Substitutions at the interface of a helical minibinder

The target is a SAV-6107-like HEPN domain-containing protein from Corynebacterium: MSNVVSATTRFARRVEGAQRLLEGAHIHLAQADRLFFQGDMCSALEYAYRAALRAAGARVAMSSIAARKRKPTSAIEQLRLVGASESLWADRIAGYSRLRLRVSTGVEVKVAAQSVQDLMTIVSNFLHDIEGAQDGSIAA

The starting binder has 65 residues: MSKEQAKIFIAYLENTIGDIEEKVARLKAMEPPEAKTREQLERMIKVLEDHIAIKKELTELTKAL

The predicted pose of the binder on its target:
């Protein structure tokens, strides 16, 4: 009985952590949308990418990958291990890792609006996919 | 922002708003309403309002283009 109670408690904590990551992803995406509207493409990219990382972390937190001792340090690479669908999402997000790094270090000072729009769309759709999968199993 | 970019961004906002509305509806339907669930609902309503405000502002500006 005590092992069952402890496992249930640890699972509940991971679900709560995943929910906080999803909320953070939505908040960062909303900020990216505002920055995009304001024309600040570099900041919009950064916030959209941070939202993507939070969404990936949330999906990983609700998977068996979260419990592994040996796993990649990158949330995007961990997401690849979750499943085939998640690997496709990881591929879409990973395409922006180099651009985000160049922008964050100041090597890149211009970012095409279309690149940022594409990432915002990916993140929004990914969040919907994650949250749609939760419909039948969410226990608040 | 070009007309083409604005069209794409508005369509994106419409889709995103719809998705967040679904999440808000799911949170409202949850029982019992715990303090954690209420906090999640409040934050998601704020996110929804932010997106709606951006779409409204952009729609007004796009009419001027």
């Amino acid at each position: 009985m005590s092992n069952v109670v402890s496992a249930t408690t640890r699972f509940a904590r991971r679900v709560e952590g995943a929910q906080r990551l999803l909320e953070g992803a939505h908040i960062h995406l909303a900020q990216a949308d505002r920055l995009f509207f304001q024309g600040d493409m570099c900041s919009a990219l950064e916030y959209a990418y941070r939202a993507a990382l939070r969404a990936a972390g949330a999906r990983v937190a609700m998977s068996s990958i979260a419990a592994r001792k040996r796993k990649p340090t990158s949330a995007i690479e961990q997401l690849r291990l979750v499943g085939a669908s998640e690997s496709l999402w990881a591929d879409r997000i990973a395409g922006y890792s180099r651009l985000r790094l160049r922008v964050s270090t100041g090597v890149e000072v211009k970012v095409a609006a279309q690149s940022v729009q594409d990432l915002m769309t990916i993140v929004s759709n990914f969040l919907h996919d994650i949250e749609g999968a939760q419909d039948g199993s969410i226990a608040a | 922002m070009s007309k083409e970019q604005a069209k794409i961004f508005i369509a994106y906002l419409e889709n995103t708003i719809g998705d967040i509305e679904e999440k808000v509806a799911r949170l409202k339907a949850m029982e019992p309403p715990e303090a954690k669930t209420r906090e999640q609902l409040e934050r998601m309503i704020k996110v929804l309002e932010d997106h709606i405000a951006i779409k409204k502002e952009l729609t007004e500006l796009t009419k001027a283009l």

The site is a helical surface. At one end, target residues F36, F37 and M120 form a hydrophobic patch beside D33 and R34. H26 lies near the middle, and E16, E23, E131 and D135 make the other end acidic. The binder covers this surface with two helices. All structures and effects described here are predictions, with no binding measurements behind them.

Each mutant is built from and compared with the reference, the best design so far, which is initially the starting binder. Substitutions are always in the binder.

1. D19R and K36E reverse two charges. In helix 1, D19 hydrogen-bonds to target H128; in helix 2, K36 forms a salt bridge with target E16. The pair is predicted to be harmless, but without a gain it is not kept. R19 bonds to target S124 and N125, perhaps offsetting repulsion between E36 and target E16.

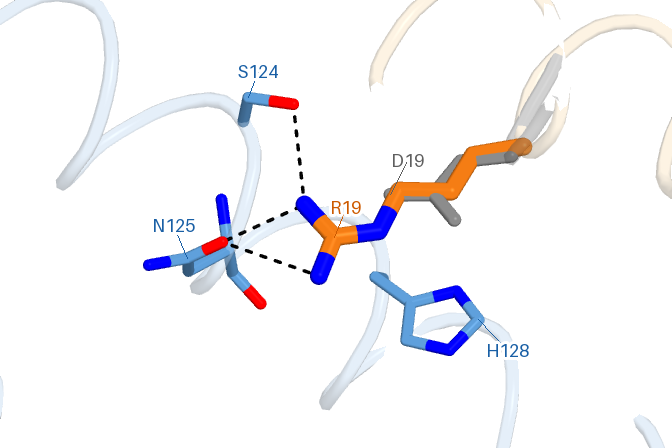
D19R beside target S124, N125 and H128, with the old side chain gray, the new one orange and target residues blue. Dashes in these pictures mark polar contacts in a single prediction; the description keeps to bonds found in a majority of the models.

2. F9V and Y12Q remove two rings from helix 1. F9 rests against target D33, F36, F37 and M120, while Y12 hydrogen-bonds to D33 and touches Q117, M120 and T121. The mutant is predicted to bind far worse. It sits differently, with V9 against target T105 and Q12 lacking a stable partner, which suggests that one or both rings anchor the binder.

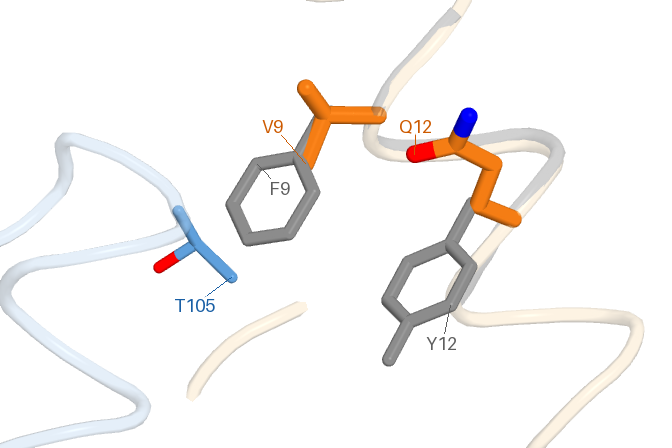
F9V and Y12Q with target T105, the reference superimposed on the mutant's pose.

3. R43W and M44L alter helix 2, where R43 pairs with target E23 and M44 touches target H26. Predicted binding is essentially unchanged. W43 lies against target L22, E23 and H26, while L44 only grazes H26. The broad ring may make up for the lost salt bridge.

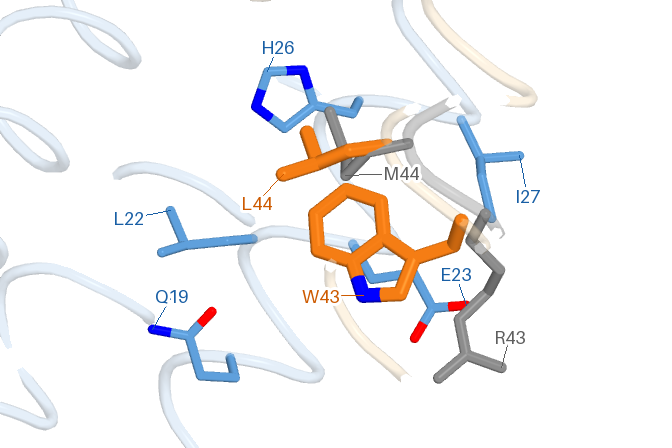
R43W and M44L near target L22, E23 and H26.

4. K23M and R26L remove positive charges from helix 1. K23 touches target H26 and pairs with E131, and binder R26 pairs with target D135. This is a far poorer predicted binder, with no reliable placement on the target. The acidic end of the site probably needs at least one of these charges.

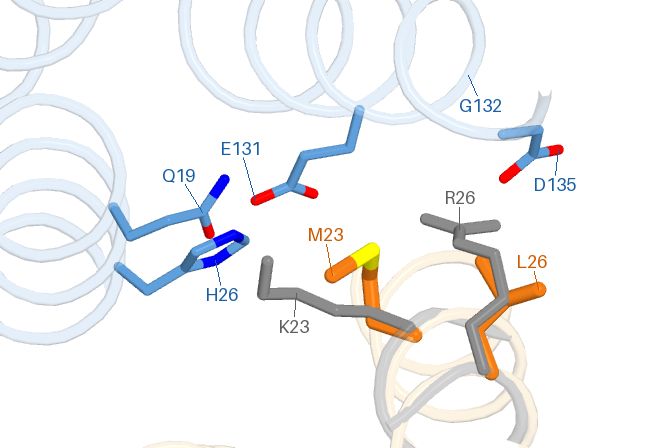
K23M and R26L superimposed on the reference pose, near target H26, E131 and D135.

5. D19A and R43H change the partners of target H128 and E23, respectively. The substitutions are predicted to be harmless. A19 still touches H128, which now hydrogen-bonds to binder E22, and H43 bonds to target E23. Both original interactions appear replaceable.

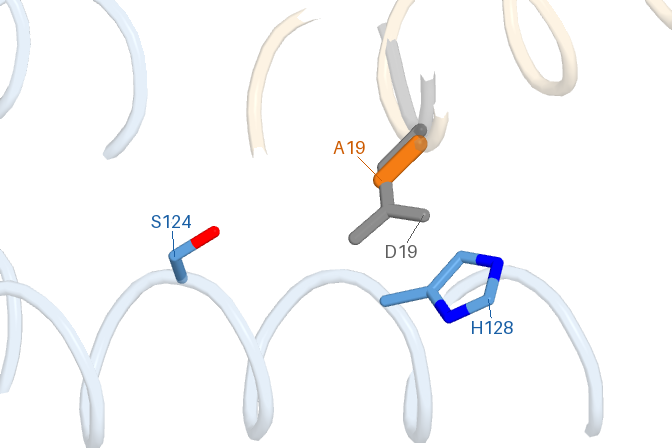
D19A beside target S124 and H128.

6. F9L and R43N replace the ring on the hydrophobic patch and the arginine paired with target E23. Predicted binding is far worse, and no dependable complex emerges. Since position 43 has tolerated other residues, F9L is the likelier cause.

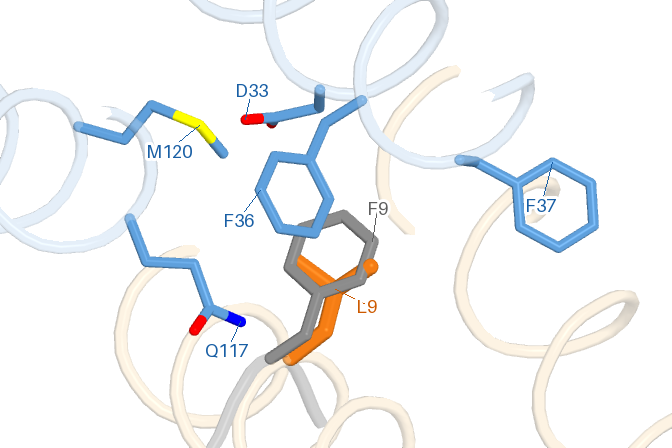
F9L among target D33, F36, F37 and M120.

7. N15T changes a hydrogen-bond partner of target N125, and K23E reverses the charge facing target E131. The mutant is a much poorer predicted binder, and its position is uncertain. Repulsion between the new glutamate and E131 is plausible, although N15T may contribute.

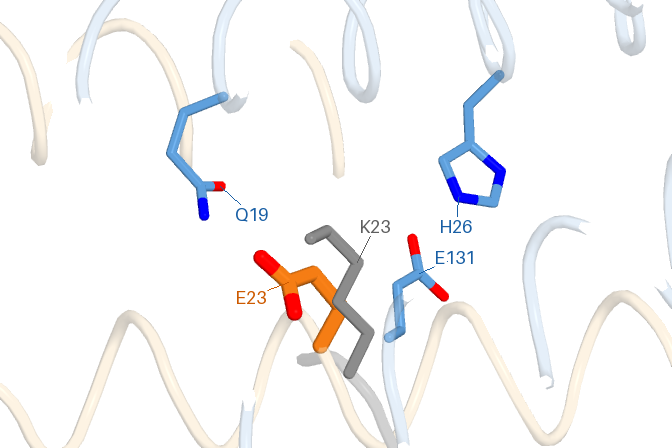
K23E near target Q19, H26 and E131.

8. F9L, at the hydrophobic patch, now accompanies Q40R in helix 2, where Q40 hydrogen-bonds to target Q19 and E23. The combination is predicted to be harmful. L9 keeps target F36 and F37 and adds Q117, but loses D33 and M120. R40 forms salt bridges with target E16 and E23 but approaches the positive R20. Either reduced coverage of the patch or repulsion could explain the decline.

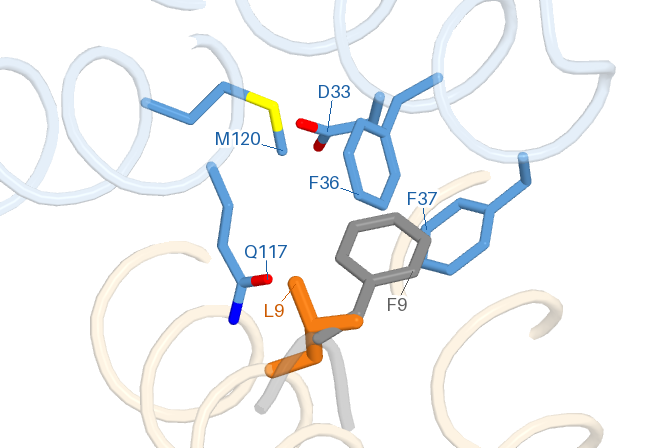
F9L with target F36, F37, Q117 and M120.

9. F9I and Q40R replace the same patch-binding ring and the same partner of target Q19 and E23. This mutant is predicted to bind far worse and cannot be placed reliably. It differs from mutant 8 only at position 9, so isoleucine, branched close to the backbone, seems to fit less well than leucine.

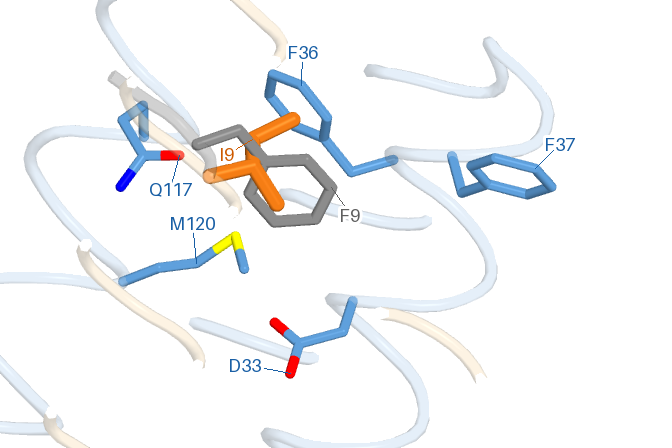
F9I among target D33, F36, F37 and M120.

10. I8E and K23L alter helix 1, where I8 touches target Q117 and K23 meets target H26 and E131. Predicted binding stays about level. E8 keeps the Q117 contact and bonds to target Q114, though near the negative D118, while L23 just brushes H26. The salt bridge to E131 thus looks dispensable here, pointing to R26L or the combined loss of charge in mutant 4.

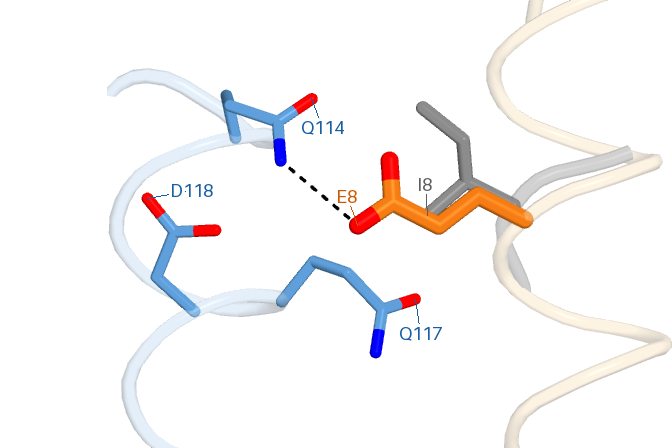
I8E beside target Q114, Q117 and D118.

11. F9R puts a charge at the hydrophobic patch, and V47W enlarges a helix 2 residue lying against target H26 and I27. Together they are predicted to be very harmful, leaving no well-defined binding mode. A buried charge, crowding by tryptophan, or both may be responsible.

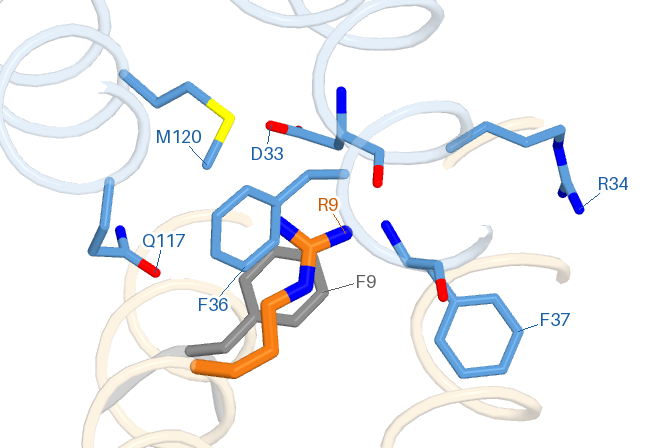
F9R superimposed on the reference pose, near target D33, F36, F37 and M120.

12. V47R and I54M lengthen two helix 2 side chains. V47 contacts target H26 and I27, and I54 contacts target D33, R34 and F37. The mutant is predicted to bind about as well as the reference. M54 keeps the same neighbors, and R47 bonds to H26 and pairs with D33. Lost hydrogen bonds from binder N15 and T16 may cancel these gains.

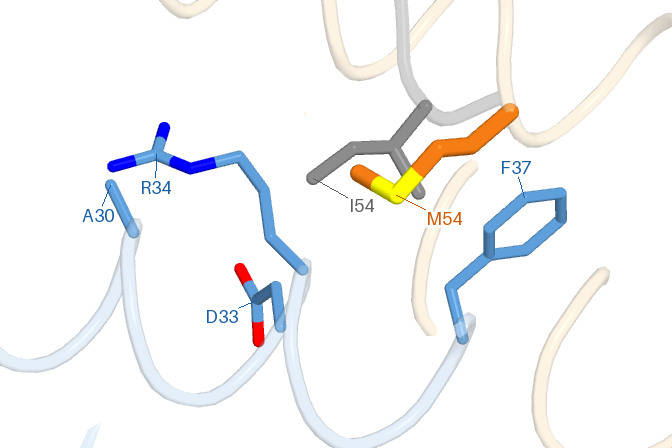
I54M beside target A30, D33, R34 and F37.

13. L13Y enlarges a helix 1 residue that scarcely reaches target D33, and E34R changes a loop residue with no lasting target contact. The result is a far poorer predicted binder with no trustworthy placement. The contacts do not explain this, though tyrosine might crowd the interface.

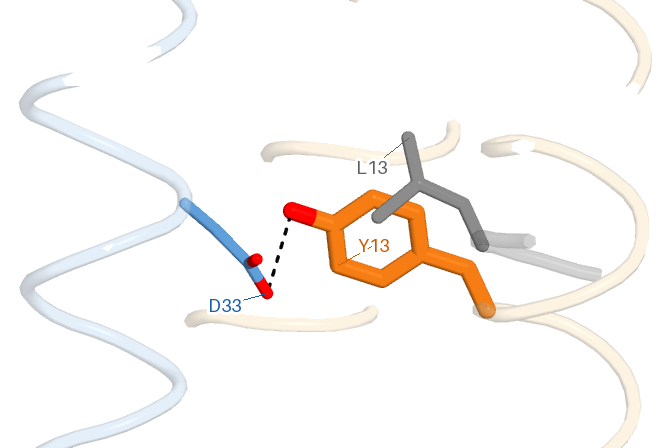
L13Y beside target D33.

14. Y12Q removes the ring that bonds to target D33 and lies against Q117, M120 and T121, while N15Y replaces the partner of target N125. Predicted binding is much worse, and the arrangement of the complex is uncertain. Y12Q is shared with mutant 2 and is therefore suspect, but neither mutant isolates it.

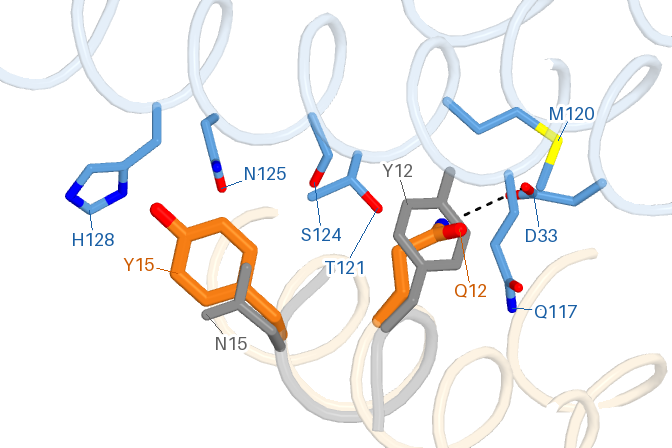
Y12Q and N15Y near target D33, M120, T121 and N125.

15. F9H places a polar ring at the hydrophobic patch, and Q40N shortens the partner of target Q19 and E23. The pair is predicted to be strongly harmful. H9 bonds to target D33 and Q117 but leaves F37, binder Y12 loses D33, and N40 touches E23 without either former hydrogen bond. New polar bonds at position 9 may be a poor exchange for phenylalanine's packing.

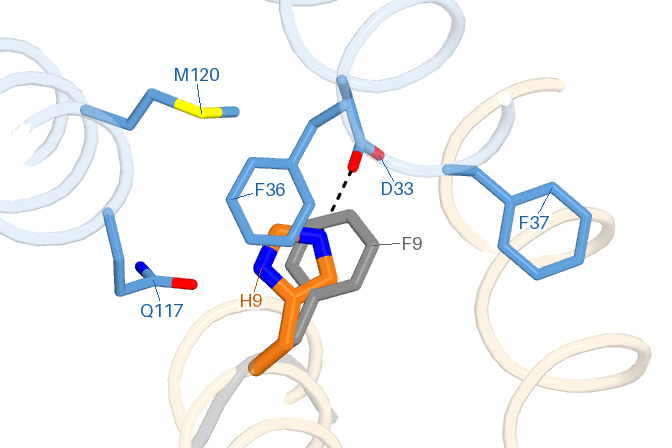
F9H among target D33, F36, F37 and Q117.

16. P33N in the loop and A53I in helix 2 change residues that make no persistent contact with the target. This is a better predicted binder, and it becomes the reference. N33 still has no steady partner, and I53 only skims target R34, which now pairs with binder E57. The new side chains' contacts explain little; an effect on the binder's own shape is possible.

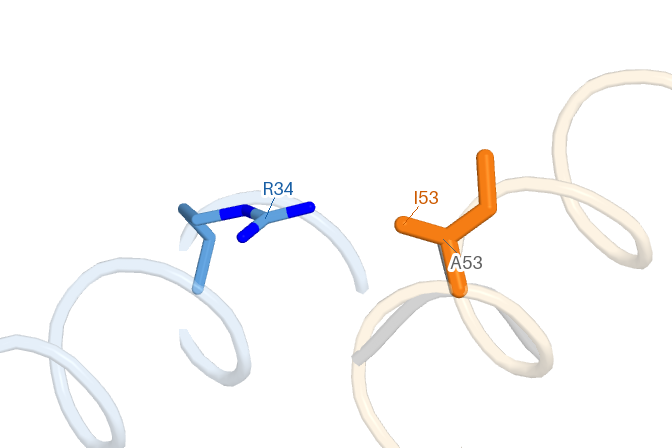
A53I beside target R34.

17. Y12F removes the hydroxyl from the ring bonded to target D33, and E57H replaces a helix 2 residue that pairs with target R34 and touches F37. The mutant is predicted to bind far worse than the new reference and has no reliable placement. Losing either polar interaction could account for this.

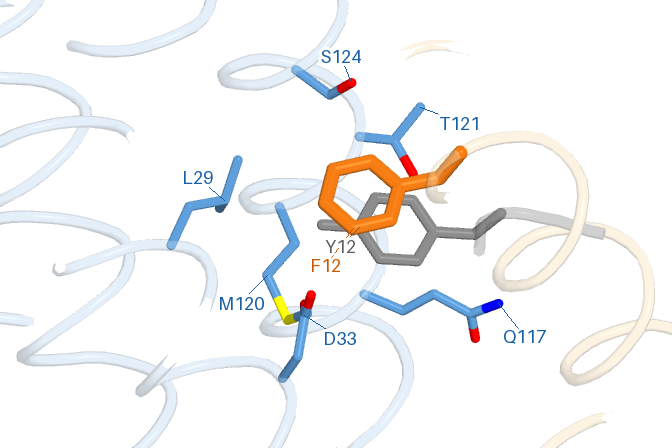
Y12F near target D33, Q117, M120 and T121.

18. Y12H changes the same partner of target D33, and I54T puts a smaller, polar residue where isoleucine touches target D33, R34 and F37. The pair is predicted to be helpful and is kept. H12 hydrogen-bonds to target D33 and Q117 while touching M120, and T54 bonds to R34. Histidine may suit position 12 because, like tyrosine, it combines a ring with hydrogen bonding, whereas glutamine and phenylalanine each offer only one. Neither substitution can be credited alone.

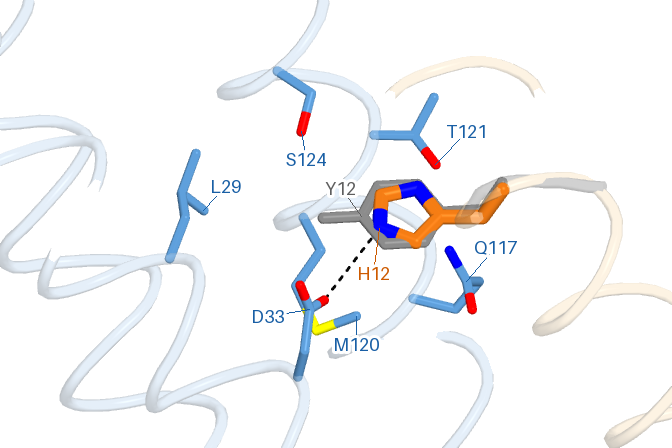
Y12H near target D33, Q117 and M120.

The best design carries Y12H, P33N, A53I and I54T and is predicted to bind far better than the start, with a confidently modelled interface: MSKEQAKIFIAHLENTIGDIEEKVARLKAMEPNEAKTREQLERMIKVLEDHIITKKELTELTKAL

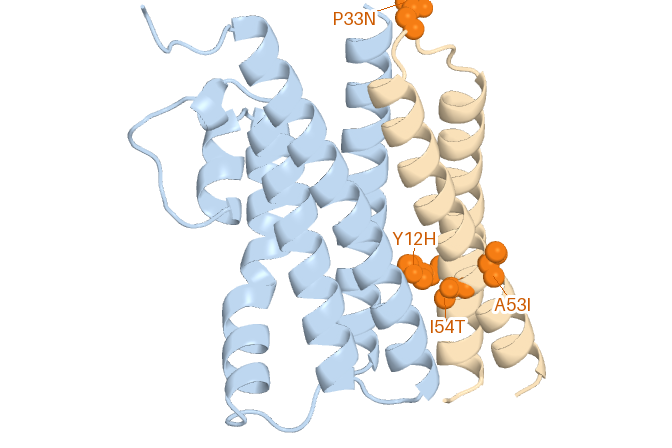
The final complex, with the target pale blue, the binder pale orange and side chains that differ from the start as orange spheres.

The predictions favor phenylalanine at binder position 9, covering target F36, F37 and M120, with binder L58 and L61 also against F37. Beside this patch they favor a hydrogen-bonding ring at position 12 for target D33, best as H12 together with T54 facing target R34. At the acidic end they favor positive charge, probably above all binder R26 opposite target D135. Binder N33 and I53 help as a pair despite little direct contact, while positions 8, 19, 36, 43 and 44 tolerate some variation. Because substitutions come in pairs, the cautions are inferences: avoid replacing F9, removing either the ring or its polar group at position 12, enlarging L13, making position 23 acidic, or neutralizing positions 23 and 26 together.